The target is 8-oxo-dGTP diphosphatase from Myxococcota.

Target sequence: MSEQTRKRTLVVAGLMAQDGRVLITQRRADQALPLQWEFPGGKVESGEAPTAALARELTEEIGVTVEVGRIWEVLFHAYPAFDLVMLVYACRIVSGEPRAVEVADVQWVETTRLHEWDILPADRPLVERLVAEGVP

Starting antibody Fv, numbered sequentially along each chain: VH: QVQLVQSGAEVKKPGASVKVSCKASGYSDTITIFHWVRQAPGQGLEWMGRIQYDVGMTKYAPRLQDRVTMTRDTSTSTVYMELSSLRSEDTAVYYCARTDDGSDDLYWGQGTTVTVSS VL: DVVMTQSPLSLPVTLGQPASISCKSSQSLQQRSGESQLHWFQQRPGQSPRRLIYKGSNRDSGVPDRFSGSGSGTDFTLKISRVEAEDVGVYYCMQMFALPFTFGQGTRLEIK

Structure prediction before any mutation:
Amino acid sequence: MSEQTRKRTLVVAGLMAQDGRVLITQRRADQALPLQWEFPGGKVESGEAPTAALARELTEEIGVTVEVGRIWEVLFHAYPAFDLVMLVYACRIVSGEPRAVEVADVQWVETTRLHEWDILPADRPLVERLVAEGVP
Amino acid sequence: QVQLVQSGAEVKKPGASVKVSCKASGYSDTITIFHWVRQAPGQGLEWMGRIQYDVGMTKYAPRLQDRVTMTRDTSTSTVYMELSSLRSEDTAVYYCARTDDGSDDLYWGQGTTVTVSS
Amino acid sequence: DVVMTQSPLSLPVTLGQPASISCKSSQSLQQRSGESQLHWFQQRPGQSPRRLIYKGSNRDSGVPDRFSGSGSGTDFTLKISRVEAEDVGVYYCMQMFALPFTFGQGTRLEIK
């Protein structure tokens, strides 16, 4: 216990919904968990506010500018090397069209069909909530 | 500061299996991916597959997927590549290589010679 | 599988002269960001491979500035502005755009 301390990584993800659909992105072939699907986002950097990190990541990954809204979900997932804490924010796209800038693909998916996609394990609780409750 | 040290040379007979180890030293605070690449004598490089160290998830080259198994032991910071049903054409130098997710760094092991002869 | 084709396969060069190696892929390796998942490796005699260039044009740490990569999509070039004796070896391009990852056949650079 005392000889090793697990790192905690803070990640943000954006929940963007339109017409009963949500936006998911596909990881690249060269990344960890390659070709699986997730809600777009990334790590919060040192000195960076979570909402600023999310806005930055969405511009970098899919080329959109968003208004970051309320936090919708906080998820925990234990990886062998670190613990992941994910802050999921409701977001609204204010400019740009989603496109695969730094990701393999981008898709609008009906919430009722999310189970047909190979979603990352860490994101699956969010999918379950969306299927049960619908979009915020 | 990352070093990859591979197990020593092996001589095997056709039909046997070989298990090559690759021990990583150095700290990583991100997801680490190990690749295995082999090179037959006088030939080019062939990517065999990759293993994601933290969860053990693997992707194999289709030509080898029926015979290759990659595993890891997190207690010893070691990854393994096992190749079964060895043939003479499996004679090669086997390299492990490491990348960390989100990093541009790449590290190579020193190579392990596997000779398959009757 | 994505096929990577290098030319020439044998490249004799006079010391101090430039060298150029071509690599062509059977499909585009370019992401919409403009980045290409194409990498160049050097293997000196008896040694492990060493990456020189990653993502088309980025020089790896410790690689001399006489090495440069260019190109996009399906056509890529590795250039050495002035060949030195230590540059003898085999050069490989590798794509990491689609699984399985694949290498070119290699280009043997020799001093004539």

All structures and effects described here are computed predictions, and no binding has been measured.

The first variant, H:D54->A in CDR-H2, is predicted to be deleterious relative to the starting design, which is the reference until a variant improves on it. H:D54 lightly brushes Y79, P80, A81 and F82 (H: and L: mark the heavy and light chains, and target residues have no prefix). The alanine variant cannot be placed reliably on the target, so aspartate may contribute more than its faint contacts suggest.

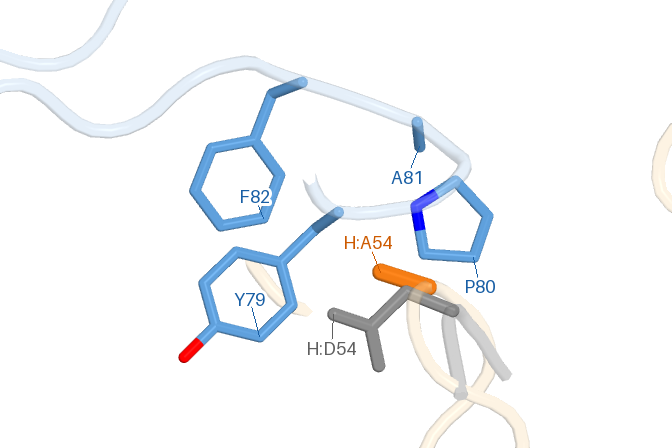
H:D54->A beside Y79, P80, A81 and F82, with the old side chain in gray, the new one in orange and target residues in blue. The close-ups each come from a single predicted structure, whose polar contacts are dashed; the discussion ignores those that don't recur across predictions.

Combining H:D54->W with L:A98->E in CDR-L3 sharply decreases predicted affinity. L:A98 only grazes A29 in the reference, and the variant has no dependable binding geometry. A bulky indole near Y79 and a new charge near A29 could each be hard to accommodate, but their effects cannot be separated.

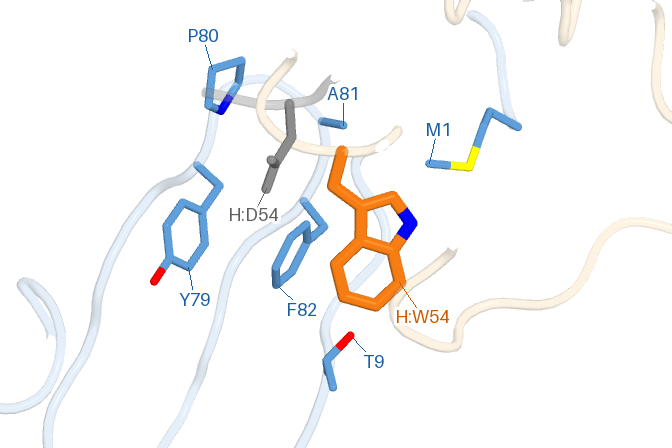
H:D54->W with target residues M1, T9 and Y79 through F82.

L:L99->P, in CDR-L3, is expected to give a weaker binder. The leucine makes marginal contact with A29 and L35, while the proline variant's placement is uncertain. Proline restricts the backbone and lacks an amide hydrogen, so the cost may lie in the shape of the loop.

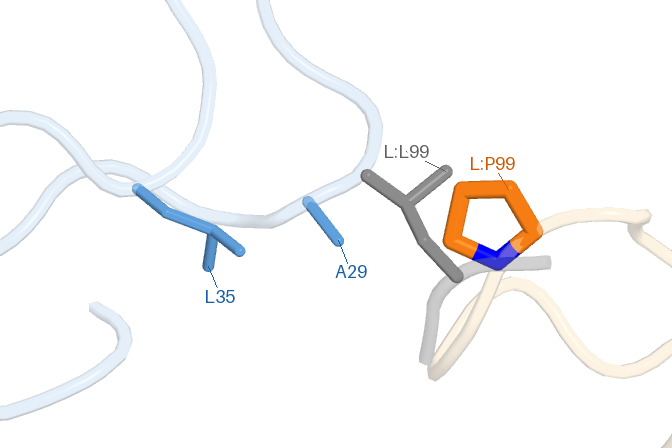
L:L99->P next to target A29 and L35.

L:F101->V, further along CDR-L3, is predicted to be strongly deleterious. The phenylalanine ring rests against A29 and D30 in a target loop, and no convincing complex emerges with valine. The short, branched side chain probably cannot cover the same surface.

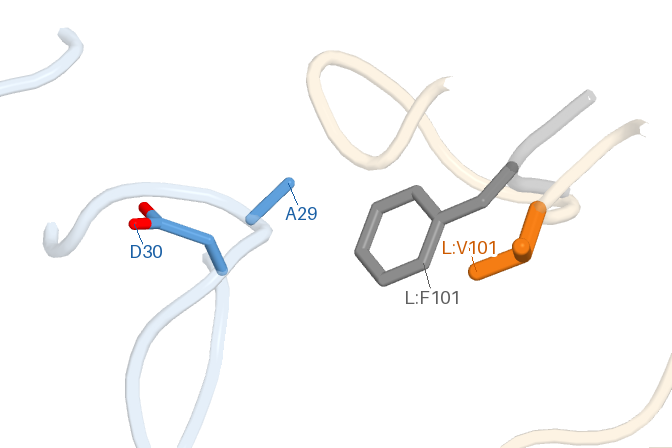
L:F101->V next to target A29 and D30.

With H:M57->L in CDR-H2, predicted affinity increases, and this variant becomes the reference. Methionine lies against L33 and P34, whereas leucine keeps only L33. Elsewhere, L:R32 gains contact with V101 and L:S33 with E102, while H:I33 loses A32. The less flexible leucine may suit the hydrophobic surface of L33, though the local contacts alone do not explain the gain.

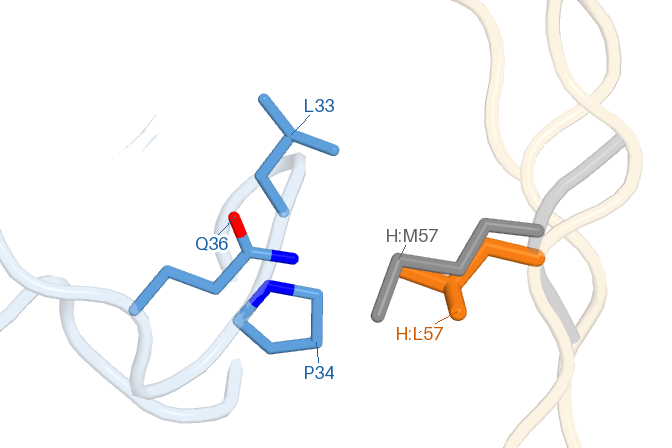
H:M57->L with target L33, P34 and Q36.

H:D54->S decreases predicted affinity. In the new reference, the aspartate sits against P80, which serine scarcely reaches. The salt bridge from H:D29 to K7 also disappears, although H:D101 picks up Q31. Taken with the alanine variant, this suggests that a smaller, uncharged residue supports this edge of the interface less well.

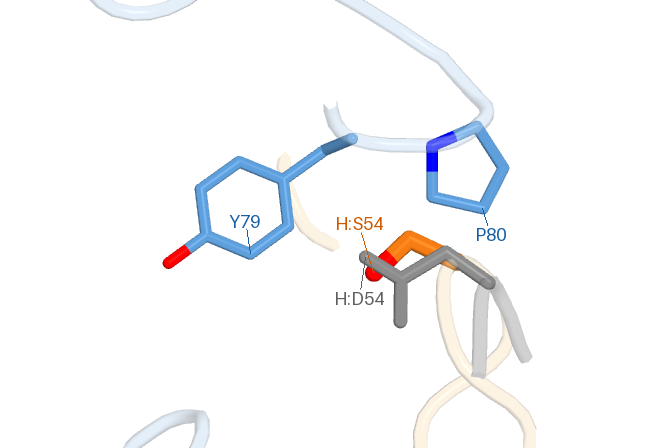
H:D54->S beside target Y79 and P80.

L:R32->K in CDR-L1 together with L:L99->F is predicted to be neutral, and neither swap is kept. Lysine preserves the arginine's contacts with A100 and V101. Phenylalanine settles against A29, P34 and L35, where leucine only skims A29 and L35. Either the extra contact adds little or the two swaps offset each other.

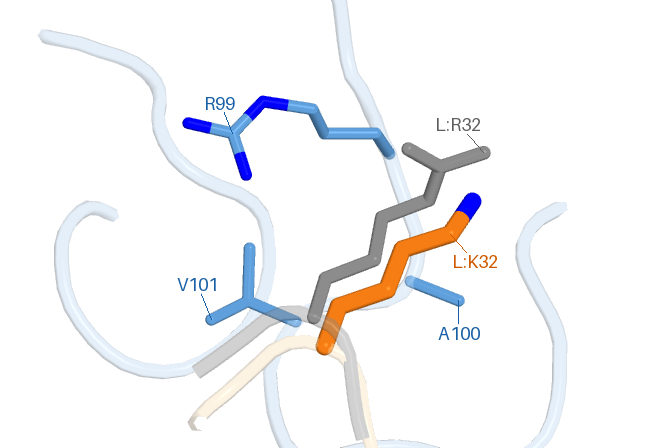
L:R32->K with target R99, A100 and V101.

The CDR-L3 variant L:F97->D is expected to be a much weaker binder. The phenylalanine has only a glancing contact with A29, too little to explain the size of the effect, and the variant cannot be positioned with confidence. The ring may help organize the antibody's own loops in a way that a small, charged side chain cannot.

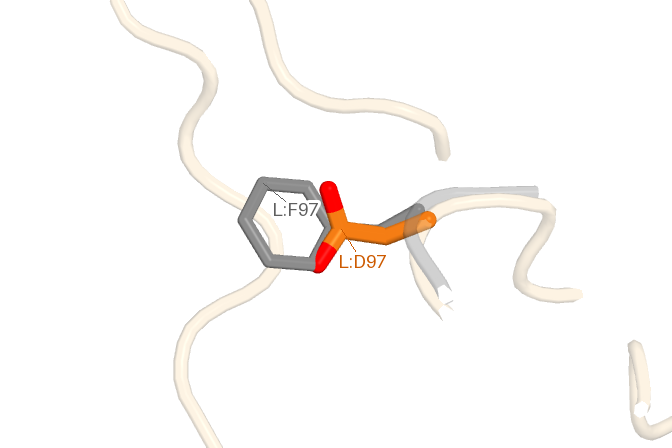
L:F97->D laid onto the reference's pose, with no target residue near enough to be drawn.

Pairing H:D101->M in CDR-H3 with L:R32->Q is predicted to be highly deleterious. In the reference, H:D101 touches A32 and hydrogen-bonds to its backbone, while L:R32 lies along A100 and V101. The variant yields no trustworthy pose. Methionine's side chain is a poor substitute for a hydrogen-bonding carboxylate, and glutamine removes a positive charge, so either swap could be responsible.

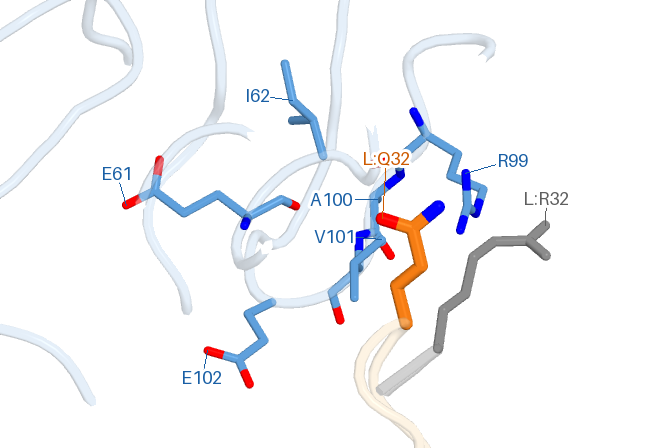
L:R32->Q laid onto the reference's pose, with target E61, I62 and R99 through E102.

L:Q37->L in CDR-L1 with L:M96->I in CDR-L3 is predicted to be beneficial, and both swaps enter the reference. Previously, L:Q37 hardly reaches R28 and D30, and L:M96 only grazes D30. Now leucine rests on R28 and isoleucine on D30, and L:Q31 gains a hydrogen bond to the V101 backbone. The closer fit appears to outweigh the loss of the contacts from H:D101 to A32 and from L:S33 to E102.

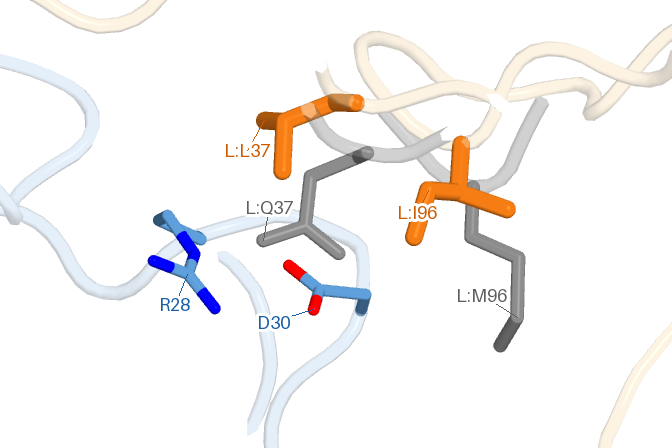
L:M96->I and L:Q37->L beside target R28 and D30.

Predicted affinity decreases steeply with H:L57->R. Leucine makes a hydrophobic contact with L33, and with arginine the complex is no longer well defined. Since both methionine and leucine are accommodated here, a long, charged side chain is probably a poor match for this nonpolar patch.

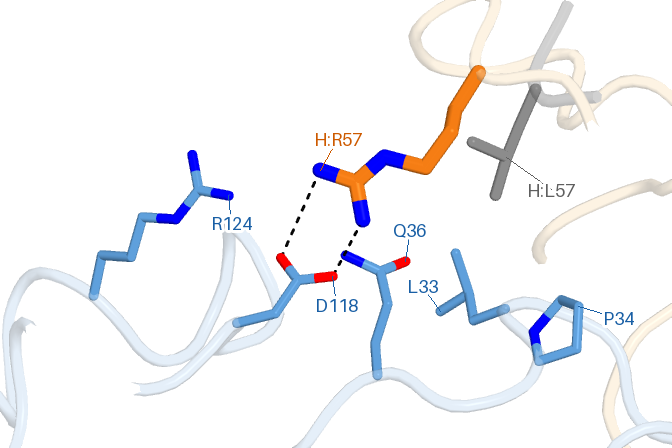
H:L57->R with target L33, P34, Q36, D118 and R124.

H:K59->L, also in CDR-H2, is expected to give a weaker binder. Both side chains lie against P34, so the local contacts offer no clear explanation. The variant does lose the contact between L:L37 and R28, which may reflect a small shift in how the antibody sits.

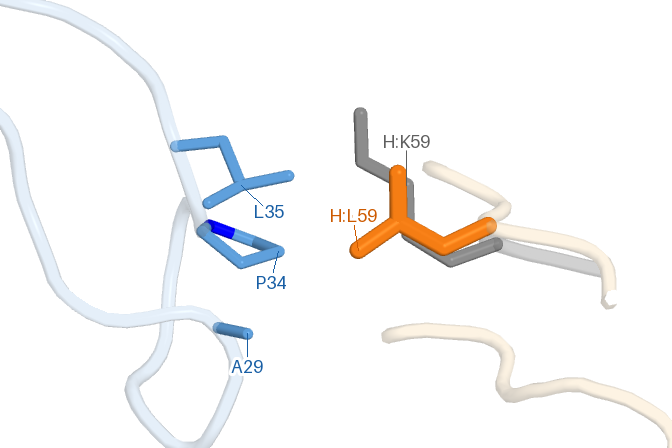
H:K59->L with target A29, P34 and L35.

The CDR-L1 swaps L:Q31->L and L:E35->T together increase predicted affinity and are carried forward. Leucine trades the glutamine's hydrogen bond to the V101 backbone for contact with R28 and E102. Threonine hydrogen-bonds to E102, whereas the glutamate has no stable partner. L:S33 also gains contact and a hydrogen bond with E102, while L:L37 loses R28. Replacing an acid near E102 with a hydroxyl plausibly helps, but neither swap is tested alone.

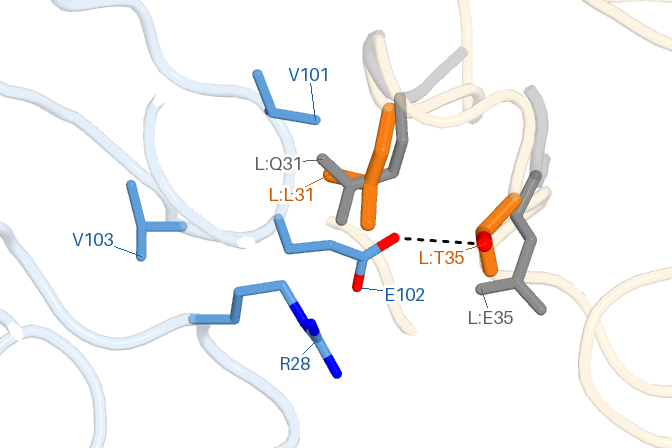
L:Q31->L and L:E35->T with target R28, V101, E102 and V103.

L:S33->G, in the same loop, is predicted to be strongly deleterious. Glycine keeps the backbone hydrogen bond with V101 but gives up serine's close fit against V101 and E102 and its hydrogen bond to E102. L:R32 also loses its bond to the A100 backbone. A salt bridge from H:D101 to R27 and renewed contact between L:L37 and R28 do not compensate. The missing hydroxyl and a looser loop are both plausible causes.

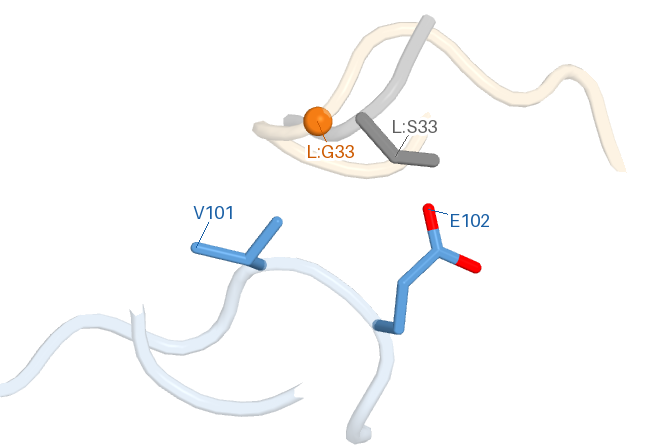
L:S33->G beside target V101 and E102.

The CDR-H2 variant H:Q52->D is expected to be a stronger binder and becomes the reference. Aspartate retains the contact with A32 and the hydrogen bond to the L33 backbone, but no longer lies against L33. In CDR-H1, H:Y27 now meets Q4, and H:D29 gains a backbone hydrogen bond to T9 and a salt bridge with K43. The shorter side chain may let that neighboring loop settle onto the target.

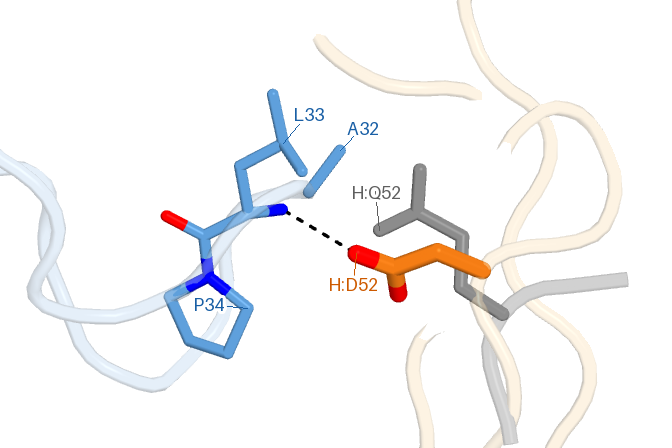
H:Q52->D with target A32, L33 and P34.

With H:D52->S, predicted affinity decreases, so aspartate stays. Serine loses the hydrogen bond to the L33 backbone and only skims A32, L33 and P34, while H:Y27 parts from Q4. It is probably too short to make the bond that glutamine and aspartate share.

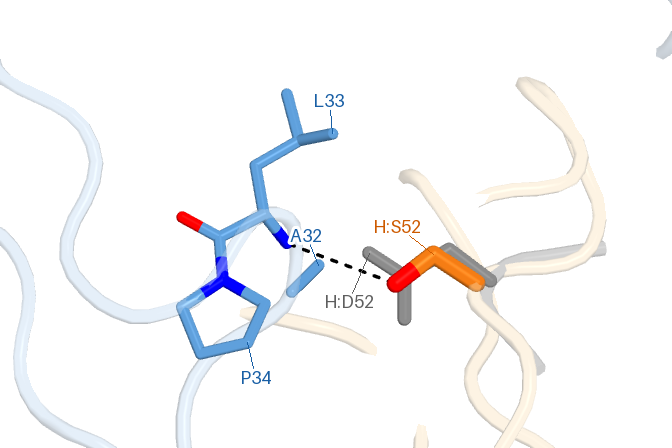
H:D52->S with target A32, L33 and P34.

The best design overall carries H:Q52->D, H:M57->L, L:Q31->L, L:E35->T, L:Q37->L and L:M96->I. It is expected to be a much stronger binder than the starting design, and its interface is predicted with confidence.

Final sequence: VH: QVQLVQSGAEVKKPGASVKVSCKASGYSDTITIFHWVRQAPGQGLEWMGRIDYDVGLTKYAPRLQDRVTMTRDTSTSTVYMELSSLRSEDTAVYYCARTDDGSDDLYWGQGTTVTVSS VL: DVVMTQSPLSLPVTLGQPASISCKSSQSLQLRSGTSLLHWFQQRPGQSPRRLIYKGSNRDSGVPDRFSGSGSGTDFTLKISRVEAEDVGVYYCMQIFALPFTFGQGTRLEIK

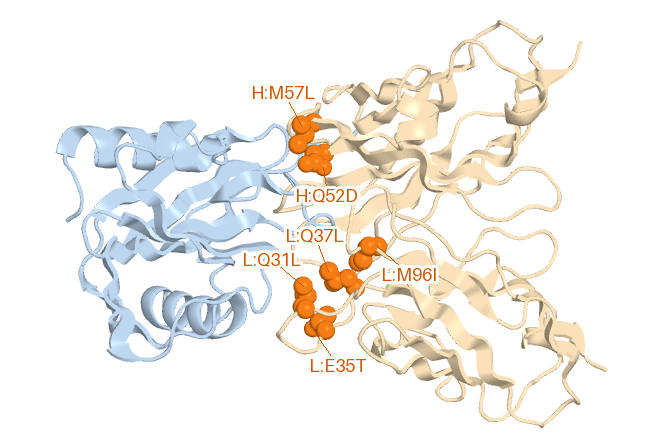
The final complex, with the target in pale blue, the antibody in pale orange and side chains that differ from the start as orange spheres.

The predictions favor a binder that grips the target from R27 to P34 with nonpolar side chains and a few well-placed polar groups. Leucine at H:57 suits L33, and an aromatic ring at L:101 covers A29 and D30. Isoleucine at L:96 and leucine at L:37 are favored as a pair. H:R50, H:D52 and H:D101 hydrogen-bond to the backbone of this stretch, and H:D101 also pairs with R27. Beside P34, lysine at H:59 is preferred to leucine.

On one flank, aspartate at H:54 is favored next to Y79 and P80, and H:D29 reaches K7, T9 and K43. On the other, the predictions favor a serine hydroxyl at L:33 facing E102, along with the combination of leucine at L:31 and threonine at L:35.

The predictions disfavor arginine at H:57, aspartate at L:97, proline at L:99, and trimming the final side chains at H:52, H:54, L:33 or L:101. Even residues with little direct target contact, such as L:F97, can be costly to replace.